Fitting a nanobody to a bacterial DUF559 domain-containing protein

How do you grip a surface that is both greasy and charged? Our site, on a bacterial DUF559 domain-containing protein, mixes hydrophobic and charged side chains on a helix beside an arginine-rich loop. Every structure and outcome here is computed, with no experimental confirmation.

Here is the target: MAALYSFAFVEENMQQYNKNLKSNARRLRRDMTLQECRLWYDFLKKLPIPVYRQRMLGNYIVDFYIASKKLVIEIDGAQHQMAENRLADAERDKVLHDRGMTIKRYSNQDINRNFIAVCEDLLKTLGVTVDQMKK

And here is the starting nanobody: QVQLQESGGGLVQAGGSLRLSCAASGSISSLNMWTWYRQAPGKQREWVATMFNGRVLDYASSVEGRFTLSRDNAKNTVYLQMNSLKPEDTAVYYCNLKTESGDYWGQGTQVTVSS

Computed backbone of the complex, before any changes:
Amino acid sequence: MAALYSFAFVEENMQQYNKNLKSNARRLRRDMTLQECRLWYDFLKKLPIPVYRQRMLGNYIVDFYIASKKLVIEIDGAQHQMAENRLADAERDKVLHDRGMTIKRYSNQDINRNFIAVCEDLLKTLGVTVDQMKK
Amino acid sequence: QVQLQESGGGLVQAGGSLRLSCAASGSISSLNMWTWYRQAPGKQREWVATMFNGRVLDYASSVEGRFTLSRDNAKNTVYLQMNSLKPEDTAVYYCNLKTESGDYWGQGTQVTVSS
């Protein structure tokens, strides 16, 4: 359920900004990076719990979101056109944290070179064991 | 410095077949993703099919059952076999390759299906 984002506030403040954001979200879904595809198809899709791709949370698009754990997962560089500087990233992280979200952030290098470690970190965070993964 | 070269386009009658190729120059990483797109005049670019790490992920519904994506690792080449072609398949077909080092596009190859 997307109860966190069904507020009238979300709809009233979604004027032109959210329309542009939704358009960008659809474009980003079509143009996932290699690292996003690796994380999704080789791991996240196989989790026994729902994972959302390119999810709008308030005024932000996150790479992956696990609602049951309030977990946001970000890959550096996955949002080149939306995240322009460190100040904006810090403000975004603060808003998400204030809403009770945990943010896990990985670099492209983490995905390229340390993929197993990324998956183990996420399993630990989620409380999921390898035996519970879909095949 | 990867360069892509599409080939295999041309003029064909409806119901016919074409096989597009996209060859990459040089070495590419084992972690890679190949995607075909197409763009008809006056229309938005349309996703056609994607292969991630040698595994076909999906086809656009408009081409499913008619198009087949495959690869030859030894030649760093992917193929799009297009069967039962329709006039609405007329477009410039673009190959995209994503690797650990970059995101590369070919120049496109024209496919024209006459009625």
């Amino acid at each position: 359920m997307a109860a966190l984002y069904s507020f009238a506030f979300v709809e009233e403040n979604m004027q032109q900004y959210n329309k542009n954001l939704k358009s960008n979200a659809r474009r980003l879904r079509r143009d996932m990076t290699l690292q996003e595809c690796r994380l999704w198809y080789d791991f996240l899709k196989k989790l026994p719990i729902p994972v959302y791709r390119q999810r709008m949370l308030g005024n932000y698009i996150v790479d992956f979101y696990i609602a049951s754990k309030k977990l946001v997962i970000e890959i550096d560089g996955a949002q080149h056109q939306m995240a322009e500087n460190r100040l904006a990233d810090a403000e975004r992280d603060k808003v998400l944290h204030d809403r009770g979200m945990t943010i896990k952030r990985y670099s492209n290098q983490d995905i390229n070179r340390n993929f197993i470690a990324v998956c183990e970190d996420l399993l630990k965070t989620l409380g999921v064991t390898v035996d519970q993964m879909k095949k | 410095q990867v360069q892509l070269q599409e080939s295999g386009g041309g003029l064909v009658q409806a119901g016919g077949s074409l096989r597009l190729s996209c060859a990459a120059s040089g070495s590419i990483s084992s972690l890679n993703m190949w995607t075909w797109y197409r763009q008809a005049p006056g229309k938005q670019r349309e996703w056609v099919a994607t292969m991630f790490n040698g595994r076909v992920l999906d086809y656009a519904s408009s081409v499913e059952g008619r198009f087949t994506l495959s690869r030859d690792n030894a030649k760093n080449t992917v193929y799009l076999q297009m069967n039962s072609l329709k006039p609405e398949d007329t477009a410039v077909y673009y190959c995209n390759l994503k690797t650990e080092s970059g995101d590369y596009w070919g120049q496109g190859t024209q496919v024209t299906v006459s009625s």

Numbering runs sequentially along each chain. Each candidate mutates the template, our best nanobody so far.

We begin with phenylalanine in place of Asn32, which grazes target Leu34, and methionine in place of Leu57, which rests on target Tyr41. The change seems to hurt predicted binding. No reliable pose emerges, so contacts cannot tell us why.

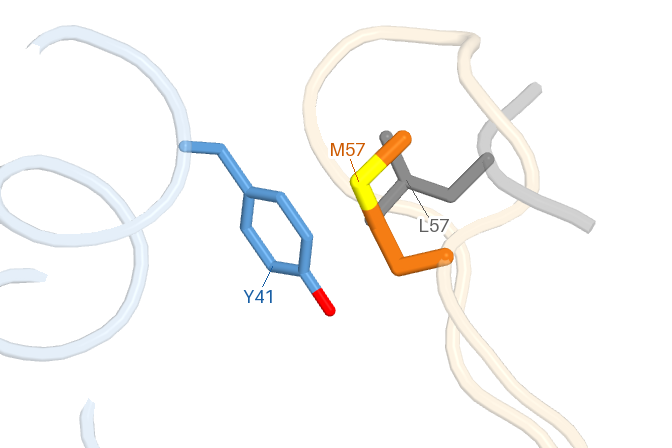
Methionine in place of Leu57 near target Tyr41, with the old side chain gray, the new orange and the target blue. Here and below, any dashes link polar atoms that lie close in one sampled model; the text goes by what most predictions agree on, which may be fewer bonds.

Next come tyrosine in place of Phe52, which lies against the target helix from Leu34 to Asp42, and tryptophan in place of Leu57, on target Tyr41. The model says the pair weakens the interface. The pose is uncertain, and we cannot yet separate the mutations.

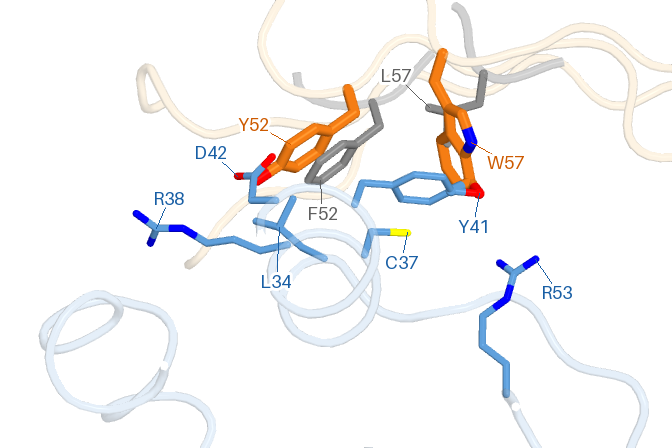
Tyrosine in place of Phe52 and tryptophan in place of Leu57, near target Tyr41 and Asp42.

Now take valine in place of Leu31, which touches target Leu34 and Arg38, with phenylalanine in place of Leu57, on target Tyr41. The prediction is a regression from the template. Valine keeps both partners, but phenylalanine loses Tyr41 to binder Val56. Perhaps the ring fits poorly.

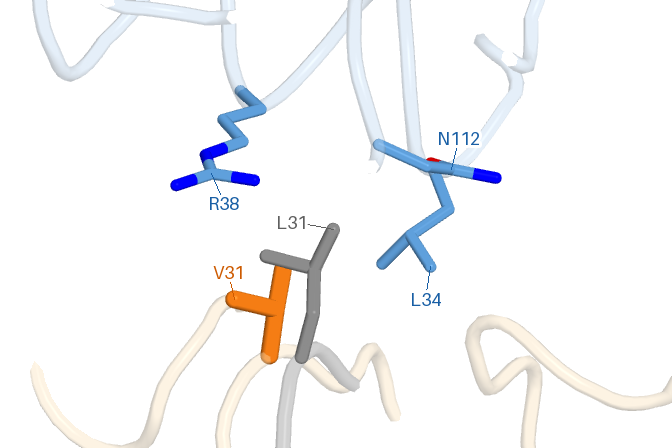
Valine in place of Leu31, near target Leu34 and Arg38.

What about tyrosine in place of Phe52 alone, against that same helix? This presumably makes the binder superior in modelled binding, and we keep it. The ring still covers target Leu34, Cys37, Arg38 and Tyr41, and a new hydrogen bond to Asp42 likely explains the gain. That points to tryptophan as the earlier liability.

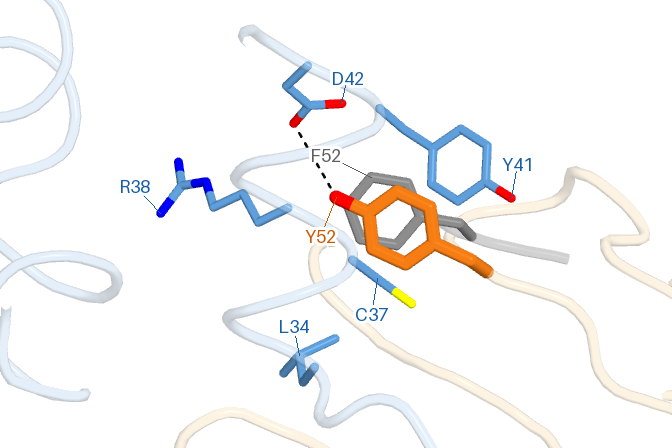
Tyrosine in place of Phe52, near target Tyr41 and Asp42.

We try valine in place of Leu31, on target Leu34 and Arg38, with glutamine in place of Thr50, which brushes target Arg30. The change seems to help predicted binding, so both stay. Their own contacts hardly change, leaving the gain unexplained, though binder Tyr52 settles against target Asp42 and binder Met33 leaves target Thr33.

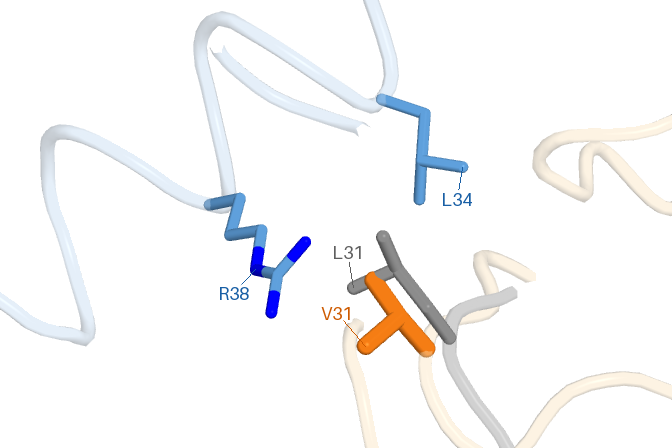
Valine in place of Leu31, beside target Leu34 and Arg38.

Consider arginine in place of Tyr52, which covers the helix and hydrogen-bonds to target Asp42. The model says this greatly weakens the interface, and offers no dependable pose. A flexible cation probably cannot replace the ring's packing.

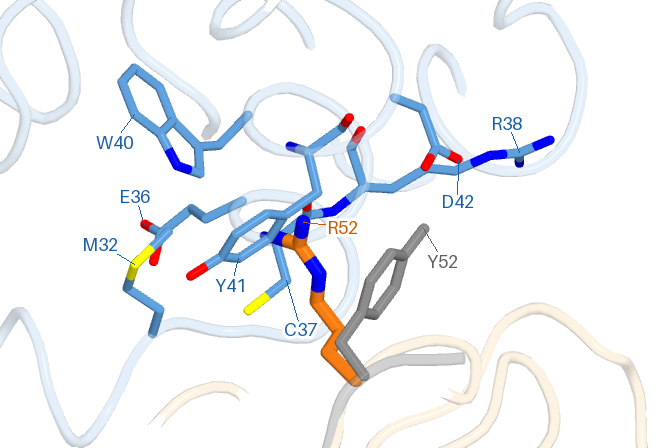
Arginine in place of Tyr52, overlaid on the earlier pose near target Cys37, Arg38 and Tyr41.

Next are leucine in place of Met33, which touches target Leu34 and Cys37, and valine in place of Glu100, on target Asn112. The prediction is an improvement, giving us a new template. Both keep those partners, and leucine adds target Thr33. In the binder's framework, Tyr37 packs against and hydrogen-bonds to target Asp31, while Trp47 meets target Arg29. Closer seating on the loop may be responsible, but neither mutation can claim it alone.

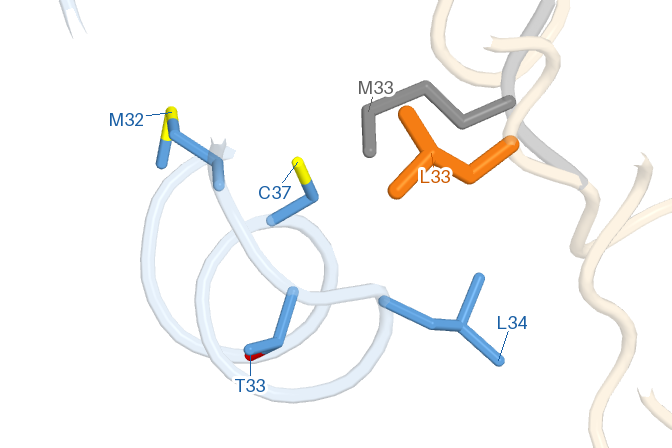
Leucine in place of Met33, near target Thr33, Leu34 and Cys37.

Now we put histidine in place of Tyr52, on the helix, and glutamine in place of Tyr59, whose backbone hydrogen-bonds to target Arg29. The binder is expected to be far inferior. Histidine loses target Leu34 and Asp42, glutamine only skims Arg29, and binder Gln50 loses a hydrogen bond it has acquired to target Asp31. The smaller ring may lack reach, though both mutations could contribute.

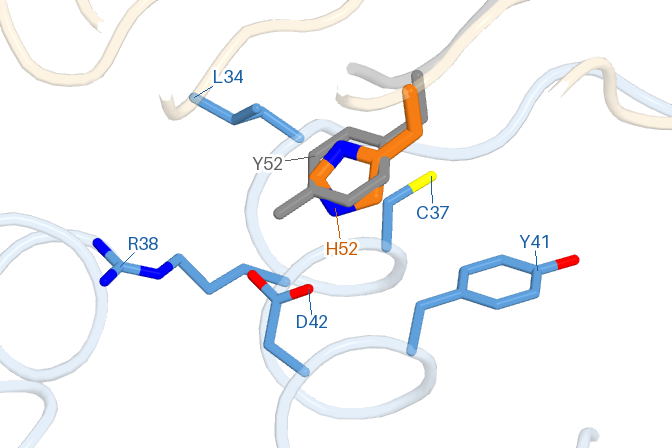
Histidine in place of Tyr52, near target Leu34, Tyr41 and Asp42.

Take proline in place of Arg55, which leans on target Tyr41 near the similarly charged Lys45. The change seems to hurt predicted binding badly. Proline makes no lasting contact, and binder Trp47 and Gln50 lose contacts with the target loop. Lost packing and a constrained backbone plausibly outweigh any relief from repulsion.

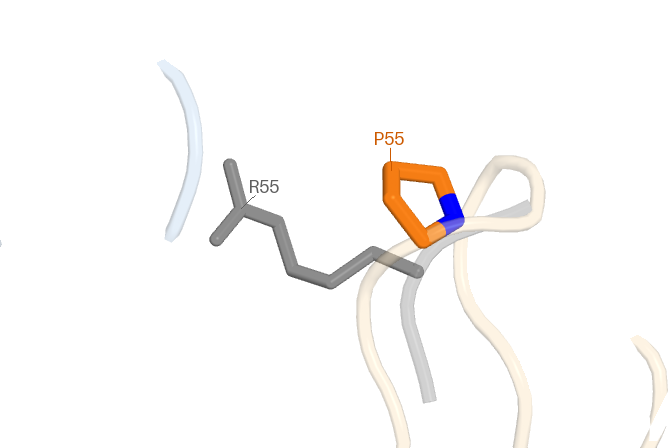
Proline in place of Arg55, with the old binder overlaid on the new pose.

This candidate has phenylalanine in place of Leu57, on target Tyr41, and isoleucine in place of Val100, on target Asn112. The model says they weaken the interface. Isoleucine keeps its partner, but phenylalanine again cedes Tyr41 to binder Val56, reinforcing our suspicion about rings there.

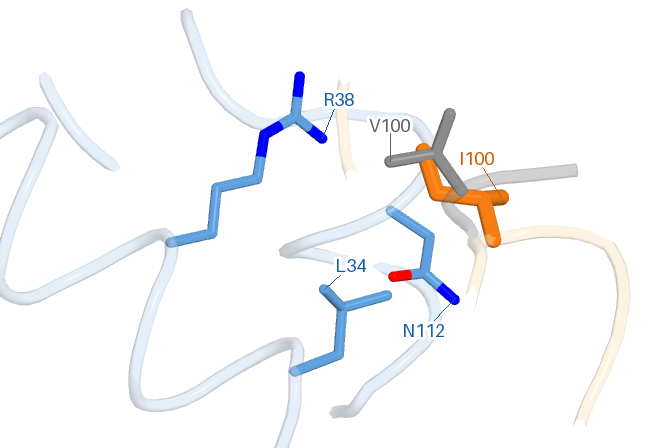
Isoleucine in place of Val100, near target Leu34 and Asn112.

Then come isoleucine in place of Tyr52, on the helix, and serine in place of Arg55, on target Tyr41. The prediction is a large regression. Isoleucine retains only target Cys37 and Tyr41, serine finds no stable partner, and the binder shifts, with its Tyr37 leaving target Asp31. The smaller side chains probably cover too little helix.

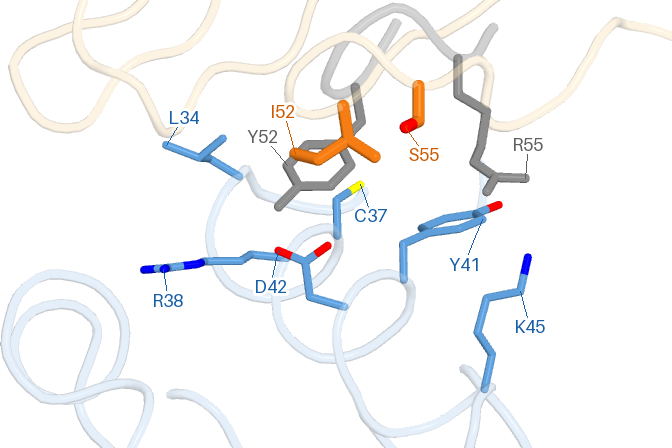
Isoleucine in place of Tyr52 and serine in place of Arg55, near target Tyr41, Asp42 and Lys45.

How about aspartate in place of Tyr59, whose backbone bonds to target Arg29? Modelled binding is on par with the template, which we retain. Aspartate forms a salt bridge to Arg29 while binder Glu64 loses its own, so we may simply be trading partners.

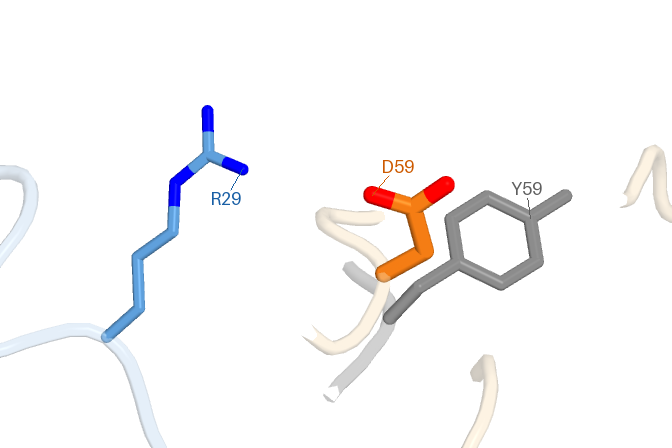
Aspartate in place of Tyr59, beside target Arg29.

Now try asparagine in place of Leu33, which contacts target Thr33, Leu34 and Cys37, and serine in place of Thr99, which scarcely reaches Leu34. The change seems to hurt predicted binding severely. Asparagine keeps only Leu34, serine stays marginal, and some framework packing disappears. A polar amide likely suits this greasy patch poorly, though it is not tested alone.

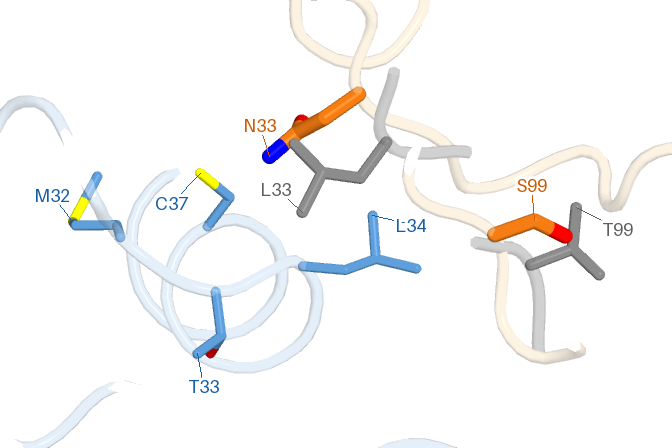
Asparagine in place of Leu33 and serine in place of Thr99, near target Thr33, Leu34 and Cys37.

Next, phenylalanine goes in place of both Tyr52, partner of target Asp42, and Asp58, which forms salt bridges with target Arg27 and Arg29. The model says this sharply weakens the interface. Both rings find packing, but the hydrogen bond to Asp42 and both bridges vanish. Packing apparently cannot repay those polar losses.

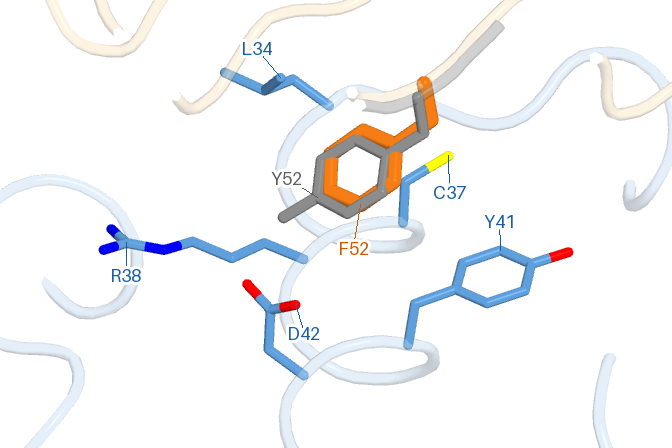
Phenylalanine in place of Tyr52, near target Tyr41 and Asp42.

Consider tyrosine in place of Asn32, at the edge of target Leu34, with arginine in place of Tyr52, on the helix. The prediction is a large regression. There is no trustworthy pose to inspect, but the result echoes arginine alone.

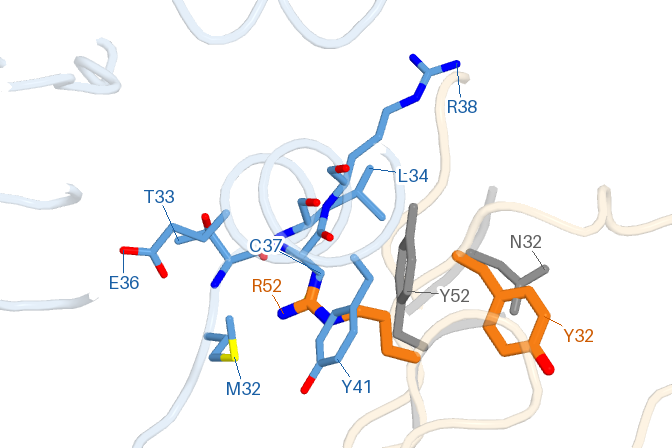
Tyrosine in place of Asn32 and arginine in place of Tyr52, overlaid on the earlier pose near target Leu34 and Tyr41.

We turn to proline in place of Val100, on target Asn112. Expected binding is on par with the template, so valine stays. Proline adds a backbone hydrogen bond to Asn112 and touches target Leu34, which binder Val31 gives up. These changes may cancel.

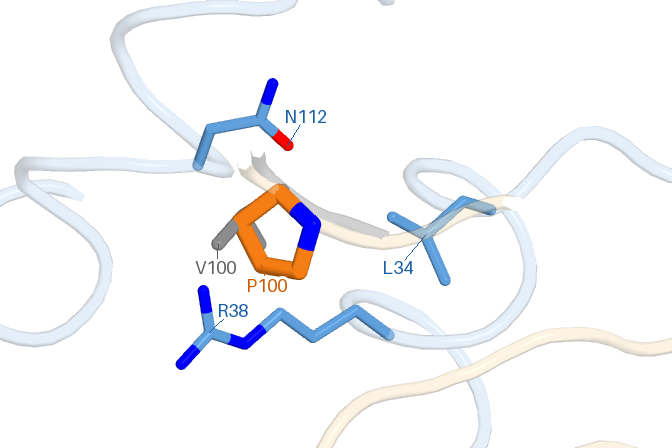
Proline in place of Val100 near target Leu34 and Asn112, with the old binder overlaid on the new pose.

Now take leucine in place of Val31, on target Leu34 and Arg38, and threonine in place of Gln50, which hydrogen-bonds to target Asp31 and the Met32 backbone. This double reversal seems to hurt predicted binding greatly. Leucine keeps both partners, but threonine loses hold and the pose shifts. Glutamine's longer reach probably matters in this template, although the mutations are not separated.

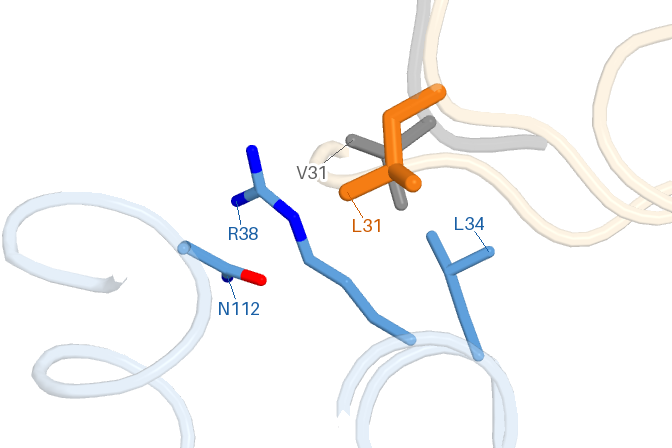
Leucine in place of Val31 near target Leu34 and Arg38, with the old binder overlaid on the new pose.

Our best design therefore carries Val31, Leu33, Gln50, Tyr52 and Val100. It has a confidently modelled interface and is predicted to bind far better than the start.

Here is its sequence: QVQLQESGGGLVQAGGSLRLSCAASGSISSVNLWTWYRQAPGKQREWVAQMYNGRVLDYASSVEGRFTLSRDNAKNTVYLQMNSLKPEDTAVYYCNLKTVSGDYWGQGTQVTVSS

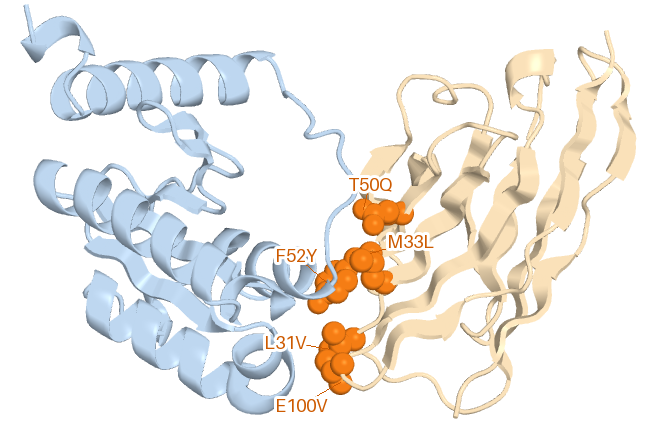
The whole final complex, with the target pale blue, the binder pale orange and side chains differing from the start as orange spheres.

So what does this target want? Against its helix, the predictions favor tyrosine at binder position 52, with a ring for packing and a hydroxyl for target Asp42. Around it they favor aliphatic side chains at binder positions 31, 33 and 57, and keeping Arg55 against target Tyr41. Against the loop, they favor polar partners: binder Gln50 and Tyr37 for target Asp31, and binder Asp58 and Glu64 for target Arg27 and Arg29.

The binder tolerates aspartate at 59 and proline at 100 without predicted gain. The predictions argue against replacing Tyr52 or putting proline at 55 and, on the evidence of paired mutations, against aromatic rings at 57, a polar residue at 33, a shorter one at 50, or losing the charge at 58.